The target was a YlbF family regulator from a Gemmatimonadota bacterium.

Target sequence: MSALLNMAKDLGGALARTDEYQALRRAIRAADEDEDLTRLRQEMDGLEGRVSEALRAGQEPEEALAEQYNDTFGRLQTNASYQRLVAAQSNFDKVLMRVNETITRGLEEGGESRIILPS

Starting binder sequence: MRRRRRRRARREQAEIIRKFRRLIEEGDVGEPDELKDIVKEFIRVLSGNPVLAILIYRRYMKALSRGFSRDDLEELLDLFEAVYKIMRRR

Computed backbone of the complex, before any changes:
């Protein structure tokens, strides 16, 4: 168990050194420093809570709320810091996907190699 | 044509919800590709409802940023089911 956890920690370190992770870190920092983005995200969160509340009550959100939610999302999508953050997250997600595929392949090969036949 | 598209969309939504429920029940929370595909499929069938699609997208992105706890996944599934219930009434 502790050898497996050490390998996992080493993998985390290698992931942190990727260009994709470093770009994600910079995008997060830039987003945190963008006060307009912070206000947009807070506004989206408030509107989203109201939309979610309506849905949980089995109701569609009122037209004014739905319009405001859609409009505010549009403003969010045009923010440059947000665009960079989304792109950086997507790029790092692809790295994680490749890692997960490799782990899955290792599990499959490990299960298939339980009995080693001489050849 | 519209009634057939709604019926097909509702069947696809129900199938997607069943896939998601199995993912959670089987403890496959470490399968981010499968979850991402499930969310993409659900958003696709919501293309006529931008508010609902945006809500699902943003809830998924928040869960992604937090590392997909079991609570996050169950909340997202609950949201899928709430959306399906609303869409079924149409």
């Amino acid at each position: 168990m502790s050898a497996l956890l050490n390998m996992a920690k080493d993998l985390g370190g290698a992931l942190a050194r990727t260009d994709e992770y470093q770009a994600l870190r910079r995008a997060i920092r830039a987003a945190d420093e963008d006060e307009d983005l912070t206000r947009l995200r807070q506004e989206m969160d408030g509107l989203e809570g109201r939309v979610s509340e309506a849905l949980r009550a089995g109701q569609e959100p009122e037209e004014a709320l739905a319009e405001q939610y859609n409009d505010t999302f549009g403003r969010l999508q045009t923010n440059a810091s947000y665009q960079r953050l989304v792109a950086a997250q997507s790029n790092f997600d692809k790295v994680l996907m490749r890692v997960n595929e490799t782990i899955t392949r290792g599990l499959e090969e490990g299960g298939e190699s339980r009995i080693i036949l001489p050849s | 044509m519209r009634r057939r598209r709604r019926r097909r969309a509702r069947r696809e939504q129900a199938e997607i919800i069943r896939k998601f429920r199995r993912l959670i029940e089987e403890g496959d929370v470490g399968e981010p590709d499968e979850l991402k595909d499930i969310v993409k499929e659900f958003i696709r069938v919501l293309s006529g409802n931008p508010v609902l699609a945006i809500l699902i997208y943003r809830r998924y992105m928040k869960a992604l940023s937090r590392g997909f706890s079991r609570d996050d996944l169950e909340e997202l599934l609950d949201l899928f089911e709430a959306v399906y219930k609303i869409m079924r009434r149409r």

Every structure here was modelled, and every verdict on binding is a prediction drawn from those models, not a measurement.

The first mutant had tryptophan in place of Ile54 and glycine in place of Leu55, both in the binder's third helix. Ile54 had packed on the target's Tyr69, Asn70 and Phe73, and Leu55 on the target's Glu48, Leu55 and Tyr69. The pair seemed highly unfavorable to predicted binding, and the starting design remained the current lead. No reliable complex emerged. Tryptophan may have been too bulky, or glycine may have loosened the helix.

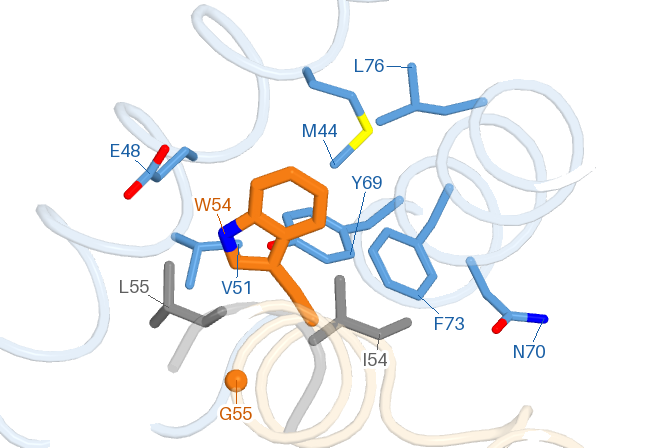
Tryptophan at binder position 54 and glycine at 55 near the target's Tyr69 and Phe73, with old side chains gray, new ones orange and target residues blue. Here and below, any dashes link polar atoms that lie close in one sampled model; the text follows the consensus of the predictions, so the two can differ.

Next came valine in place of binder Leu55 and isoleucine in place of Arg59, which had hydrogen-bonded to the target's Ser52. These mutations were expected to lower affinity and were dropped. Val55 packed on the target's Val51 and Tyr69, Ile59 only grazed Ser52, and binder Arg58 lost its salt bridge to Asp45. Lost polar contacts, or the poor fit of beta-branched residues in a helix, could have been responsible.

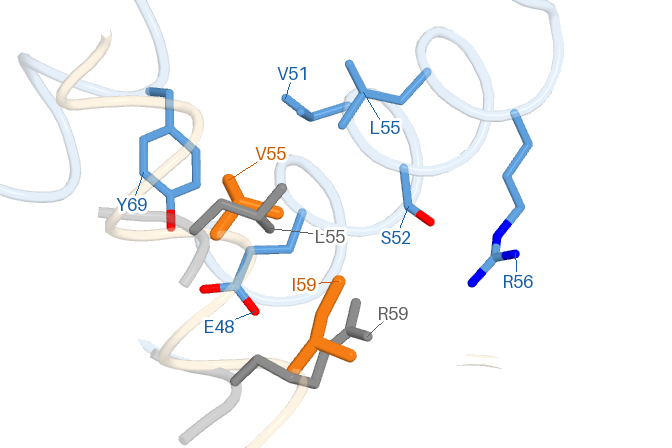
Valine at binder position 55 and isoleucine at 59, with the target's Val51, Ser52 and Tyr69.

Glutamate was tried in place of Ala82, which lay in the binder's fourth helix against the target's Leu55. In the model, this mutant engaged the target about as strongly as the current lead, which stood. Glu82 merely brushed the target's Arg56, so the opposite charges apparently added little.

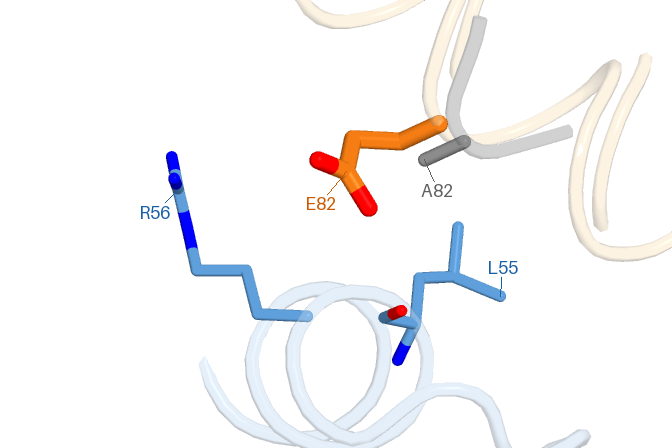
Glutamate at binder position 82, with the target's Leu55 and Arg56.

In the same helix, isoleucine went in place of Leu79, which had scarcely reached the target's Leu55. Predicted binding was on par with the current lead's, and the mutation was not kept. Ile79 touched the target's Arg56 just as lightly, suggesting a peripheral position.

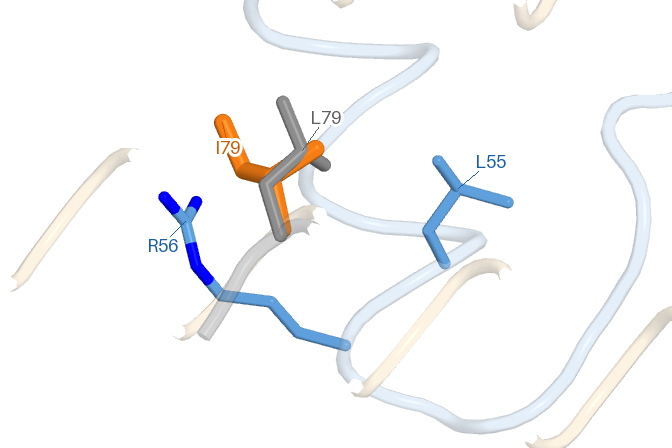
Isoleucine at binder position 79, with the target's Leu55 and Arg56.

Another mutant put leucine in place of binder Val51, a third-helix residue resting on the target's Ala66 and Tyr69. With this mutation, the binder appeared in the model to underperform the current lead. Leu51 kept both partners, but binder Ile54 lost the target's Asn70 and binder Tyr57 lost Phe73. The longer side chain may have nudged the helix out of position.

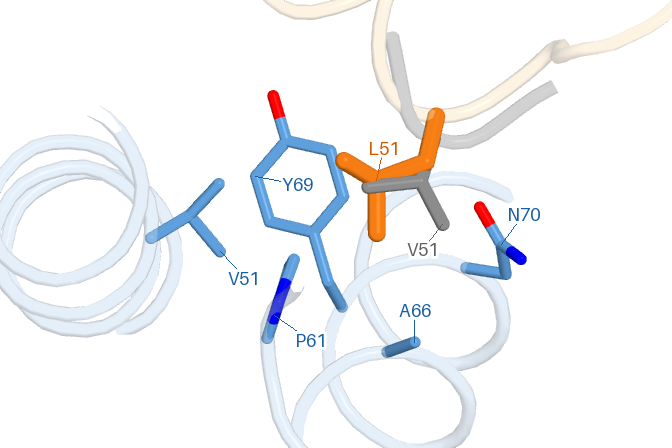
Leucine at binder position 51, with the target's Ala66, Tyr69 and Asn70.

Alanine in place of binder Leu55 was combined with valine in place of Ile86, which had packed from the fourth helix on the target's Gly58, Gln59 and Glu60 loop. Introducing both gave tighter predicted binding, and this mutant became the current lead. Ala55 only skimmed the target's Val51 and Tyr69, while Val86 held the loop and added the target's Leu55. Binder Met61 gained packing on the target's Val86, and binder Gly30 a backbone hydrogen bond with Asn100. Smaller side chains perhaps let the helices settle better, though neither mutation was tested alone.

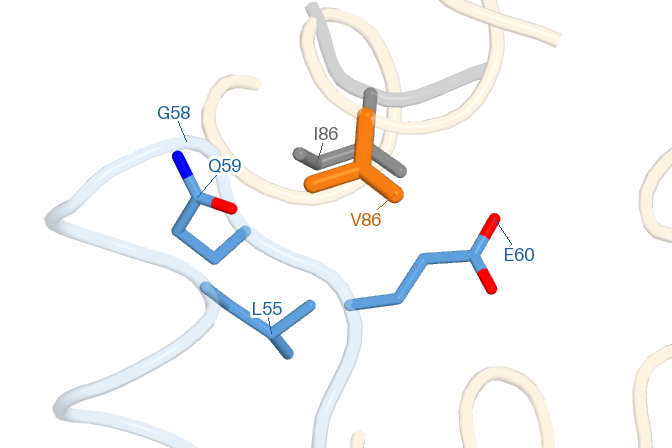
Valine at binder position 86, with the target's Leu55, Gly58, Gln59 and Glu60.

The new lead received glutamate in place of Pro50, which had barely met the target's Asn70, and asparagine in place of Ile54, the partner of Tyr69, Asn70 and Phe73. The combination seemed strongly unfavorable to modelled binding and was discarded. Glu50 found no lasting partner. Asn54 kept Tyr69 and Phe73 and made a backbone hydrogen bond with Tyr69, but its polar amide was probably a poor match for these rings.

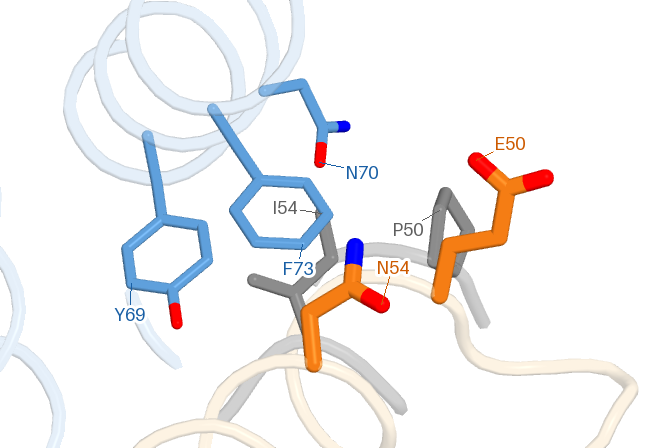
Glutamate at binder position 50 and asparagine at 54, with the target's Tyr69, Asn70 and Phe73.

Asparagine in place of Ile54 was also paired with arginine in place of binder Met61, which had lain on the target's Val86. This was expected to lower affinity sharply, so the current lead stayed. Asn54 again missed the target's Asn70, and Arg61 hardly reached Gln89 and Asp93. Both mutations put polar groups where hydrophobic packing had been, so either could have contributed.

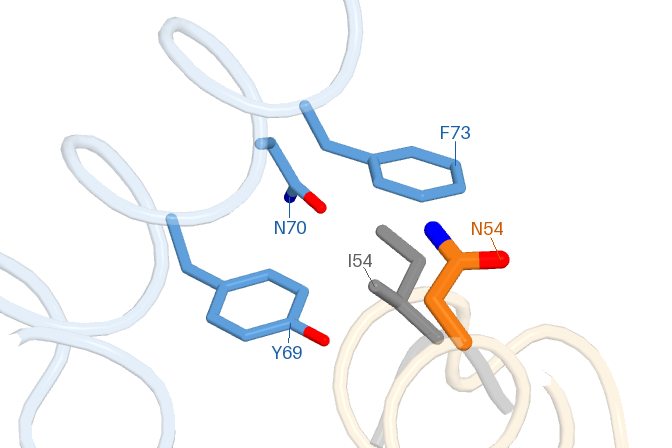
Asparagine at binder position 54, with the target's Tyr69, Asn70 and Phe73.

Asparagine in place of Ile54 was then tested alone at that aromatic patch. The modelled mutant engaged the target far less strongly than the current lead. Asn54 still touched the target's Tyr69 and Phe73, with the backbone hydrogen bond to Tyr69, but binder Met61 lost its packing. This mutation was thus enough to cause a large drop, probably because burying an amide costs hydration without replacing isoleucine's hydrophobic surface.

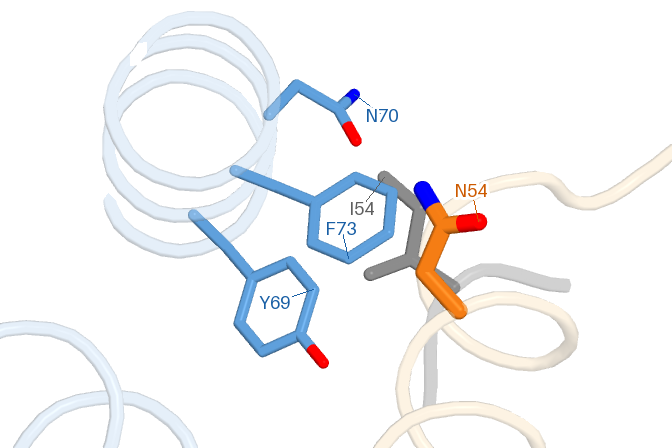
Asparagine as the sole mutation at binder position 54, with the target's Tyr69, Asn70 and Phe73.

Leucine in place of binder Val51, the contact for the target's Ala66 and Tyr69, returned in the lead carrying Ala55 and Val86. Its predicted binding was much weaker than that lead's, and no dependable complex was found. Losses in both backgrounds suggested a site with little room beyond valine.

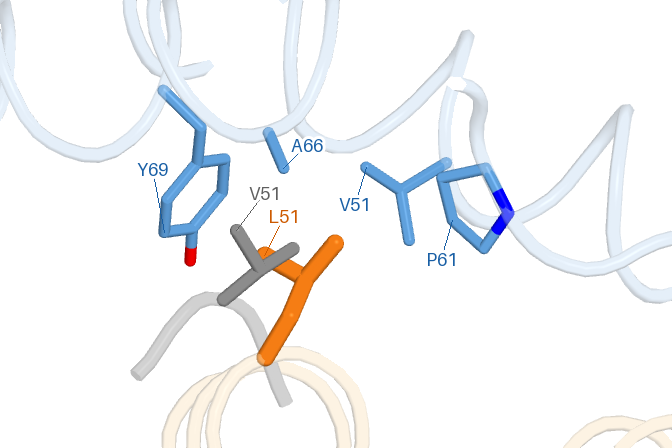
Leucine at binder position 51, with the target's Val51, Pro61, Ala66 and Tyr69.

The next mutant had valine in place of Ile54, at the aromatic patch, and methionine in place of Leu64, which had packed on the target's Gln89 and Asp93. With these, the binder appeared in the model to fall far short of the current lead. Val54 lost the target's Asn70, Met64 only grazed Asp93, and binder Tyr57 and Met61 lost their packing. Both replacements were hydrophobic, so shape probably mattered too, at one or both positions.

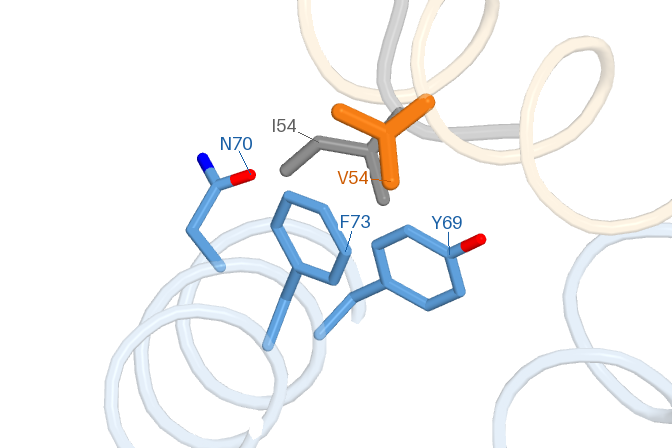
Valine at binder position 54, with the target's Tyr69, Asn70 and Phe73.

Glutamate in place of Lys62 came with phenylalanine in place of Leu64. Lys62 had formed salt bridges with the target's Asp45 and Glu48, while Leu64 had rested on Gln89 and Asp93. Introducing the pair gave far looser predicted binding, with no trustworthy complex. Repulsion between carboxylates was a plausible cause, as was crowding by the ring.

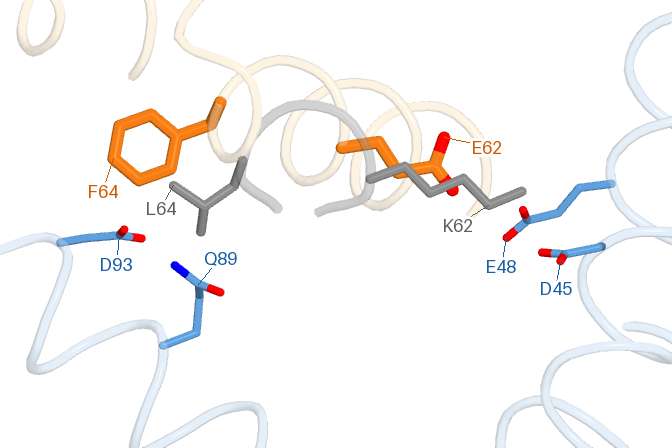
Glutamate at binder position 62 and phenylalanine at 64, with the target's Asp45, Glu48, Gln89 and Asp93.

Isoleucine in place of Val29, a binder loop residue without a steady partner, accompanied tyrosine in place of Arg58. That arginine had packed on the target's Met44, Glu48 and Phe73 and formed salt bridges with Asp45 and Glu48. The pair seemed inconsequential for predicted binding and was not adopted. Ile29 stayed unengaged, while Tyr58 packed on the target's Met44, Glu48 and Leu76 and hydrogen-bonded to Asp45. Binder Arg59 picked up a salt bridge to Glu48, which may have helped compensate.

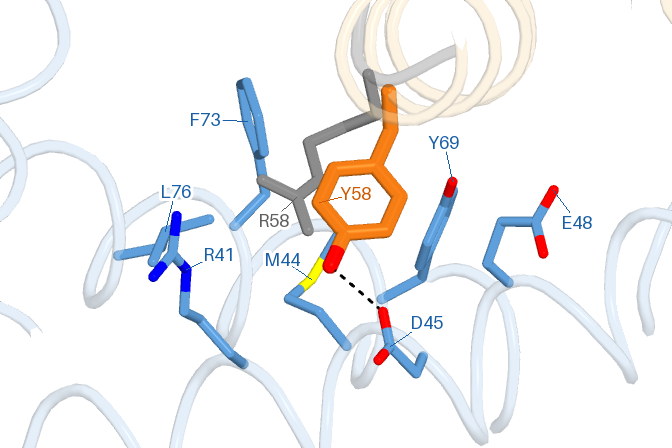
Tyrosine at binder position 58, with the target's Met44, Asp45, Glu48 and Leu76.

Glycine was then put in place of Lys62, the binder residue bridging to the target's Asp45 and Glu48. It was expected to reduce affinity greatly, and the current lead was retained. The complex could not be modelled with confidence. Glycine removed the positive charge and may also have weakened the helix.

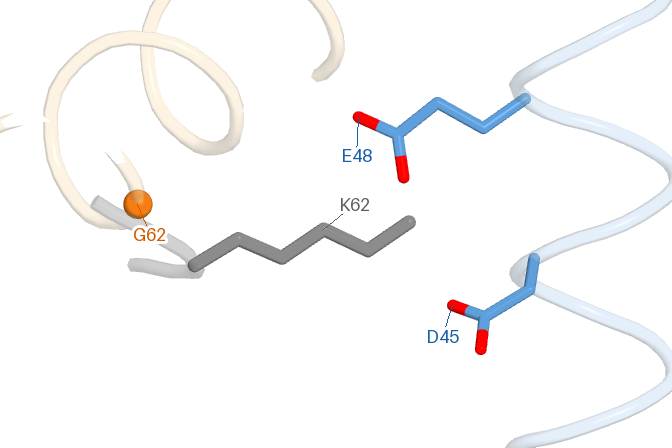
Glycine at binder position 62, with the target's Asp45 and Glu48.

Arginine went in place of Asp33, a binder loop residue that had packed on the target's Met97. This mutant was predicted to engage the target more strongly, and it became the current lead. Arg33 only brushed Met97, the backbone hydrogen bond with the target's Asn100 passed from binder Gly30 to Val29, and binder Lys62 lost its bridge to Asp45. These contacts did not explain the gain.

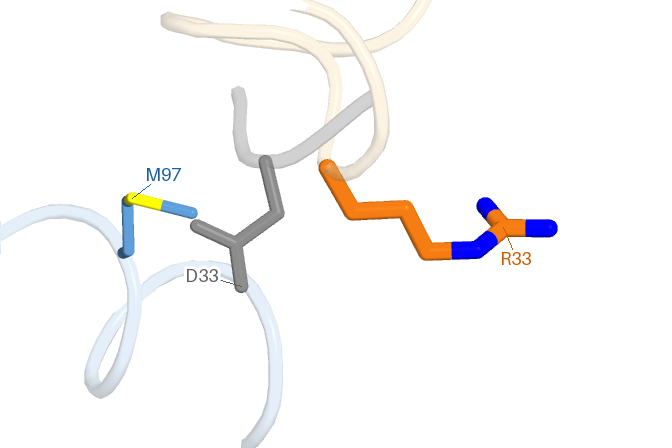
Arginine at binder position 33, with the target's Met97.

That lead was given asparagine in place of Ile54, still against the target's Tyr69, Asn70 and Phe73, and arginine in place of Lys62, by then only lightly touching Asp45 and Glu48. Predicted binding was far weaker than the current lead's. Arg62 formed a salt bridge with Glu48, but Asn54 lost Asn70 and binder Met61 lost its packing. Given its earlier effect alone, asparagine was the likelier cause.

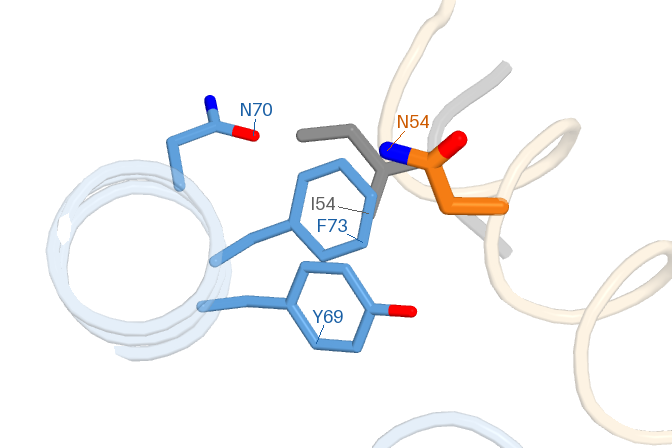
Asparagine at binder position 54, with the target's Tyr69, Asn70 and Phe73.

The best design overall carried arginine in place of Asp33, alanine in place of Leu55 and valine in place of Ile86. Its interface was modelled with confidence, and it was predicted to bind far better than the starting design.

Final binder sequence: MRRRRRRRARREQAEIIRKFRRLIEEGDVGEPRELKDIVKEFIRVLSGNPVLAIAIYRRYMKALSRGFSRDDLEELLDLFEAVYKVMRRR

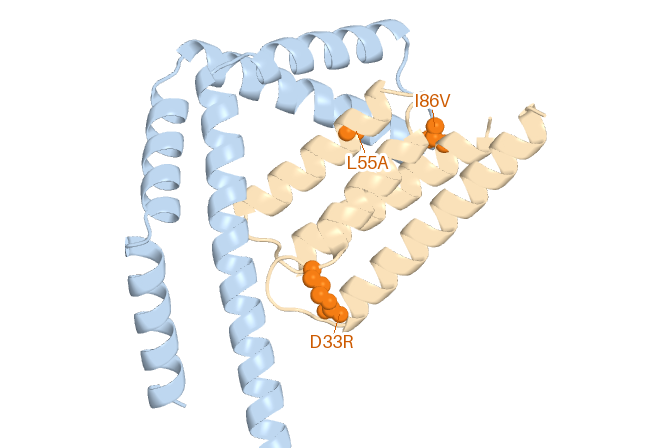
The whole final complex, with the target pale blue, the binder pale orange and the side chains that differ from the start as orange spheres.

Against this target, the predictions favored a closely fitted hydrophobic face on the binder's third helix: valine at 51 on the target's Ala66 and Tyr69, isoleucine at 54 on Tyr69, Asn70 and Phe73, and tyrosine at 57 on Phe73. Binder Met61 and Leu64 extended that face to the target's Val86, Gln89 and Asp93. Near the target's acidic Asp45 and Glu48, the models favored lysine at binder position 62 and, at 58, a large residue able both to pack and to make polar contacts, arginine or possibly tyrosine.

Alanine at binder position 55 and valine at 86 were favored as a pair, with Val86, Arg89 and Arg90 holding the target's Gly58 to Glu60 loop. Arginine was preferred to aspartate at binder position 33, while 79 and 82 tolerated the replacements tried. The predictions argued against leucine at 51, asparagine at 54 and glycine at 62 and, less certainly because they came in pairs, against tryptophan or valine at 54, glutamate at 62 and replacing Leu64.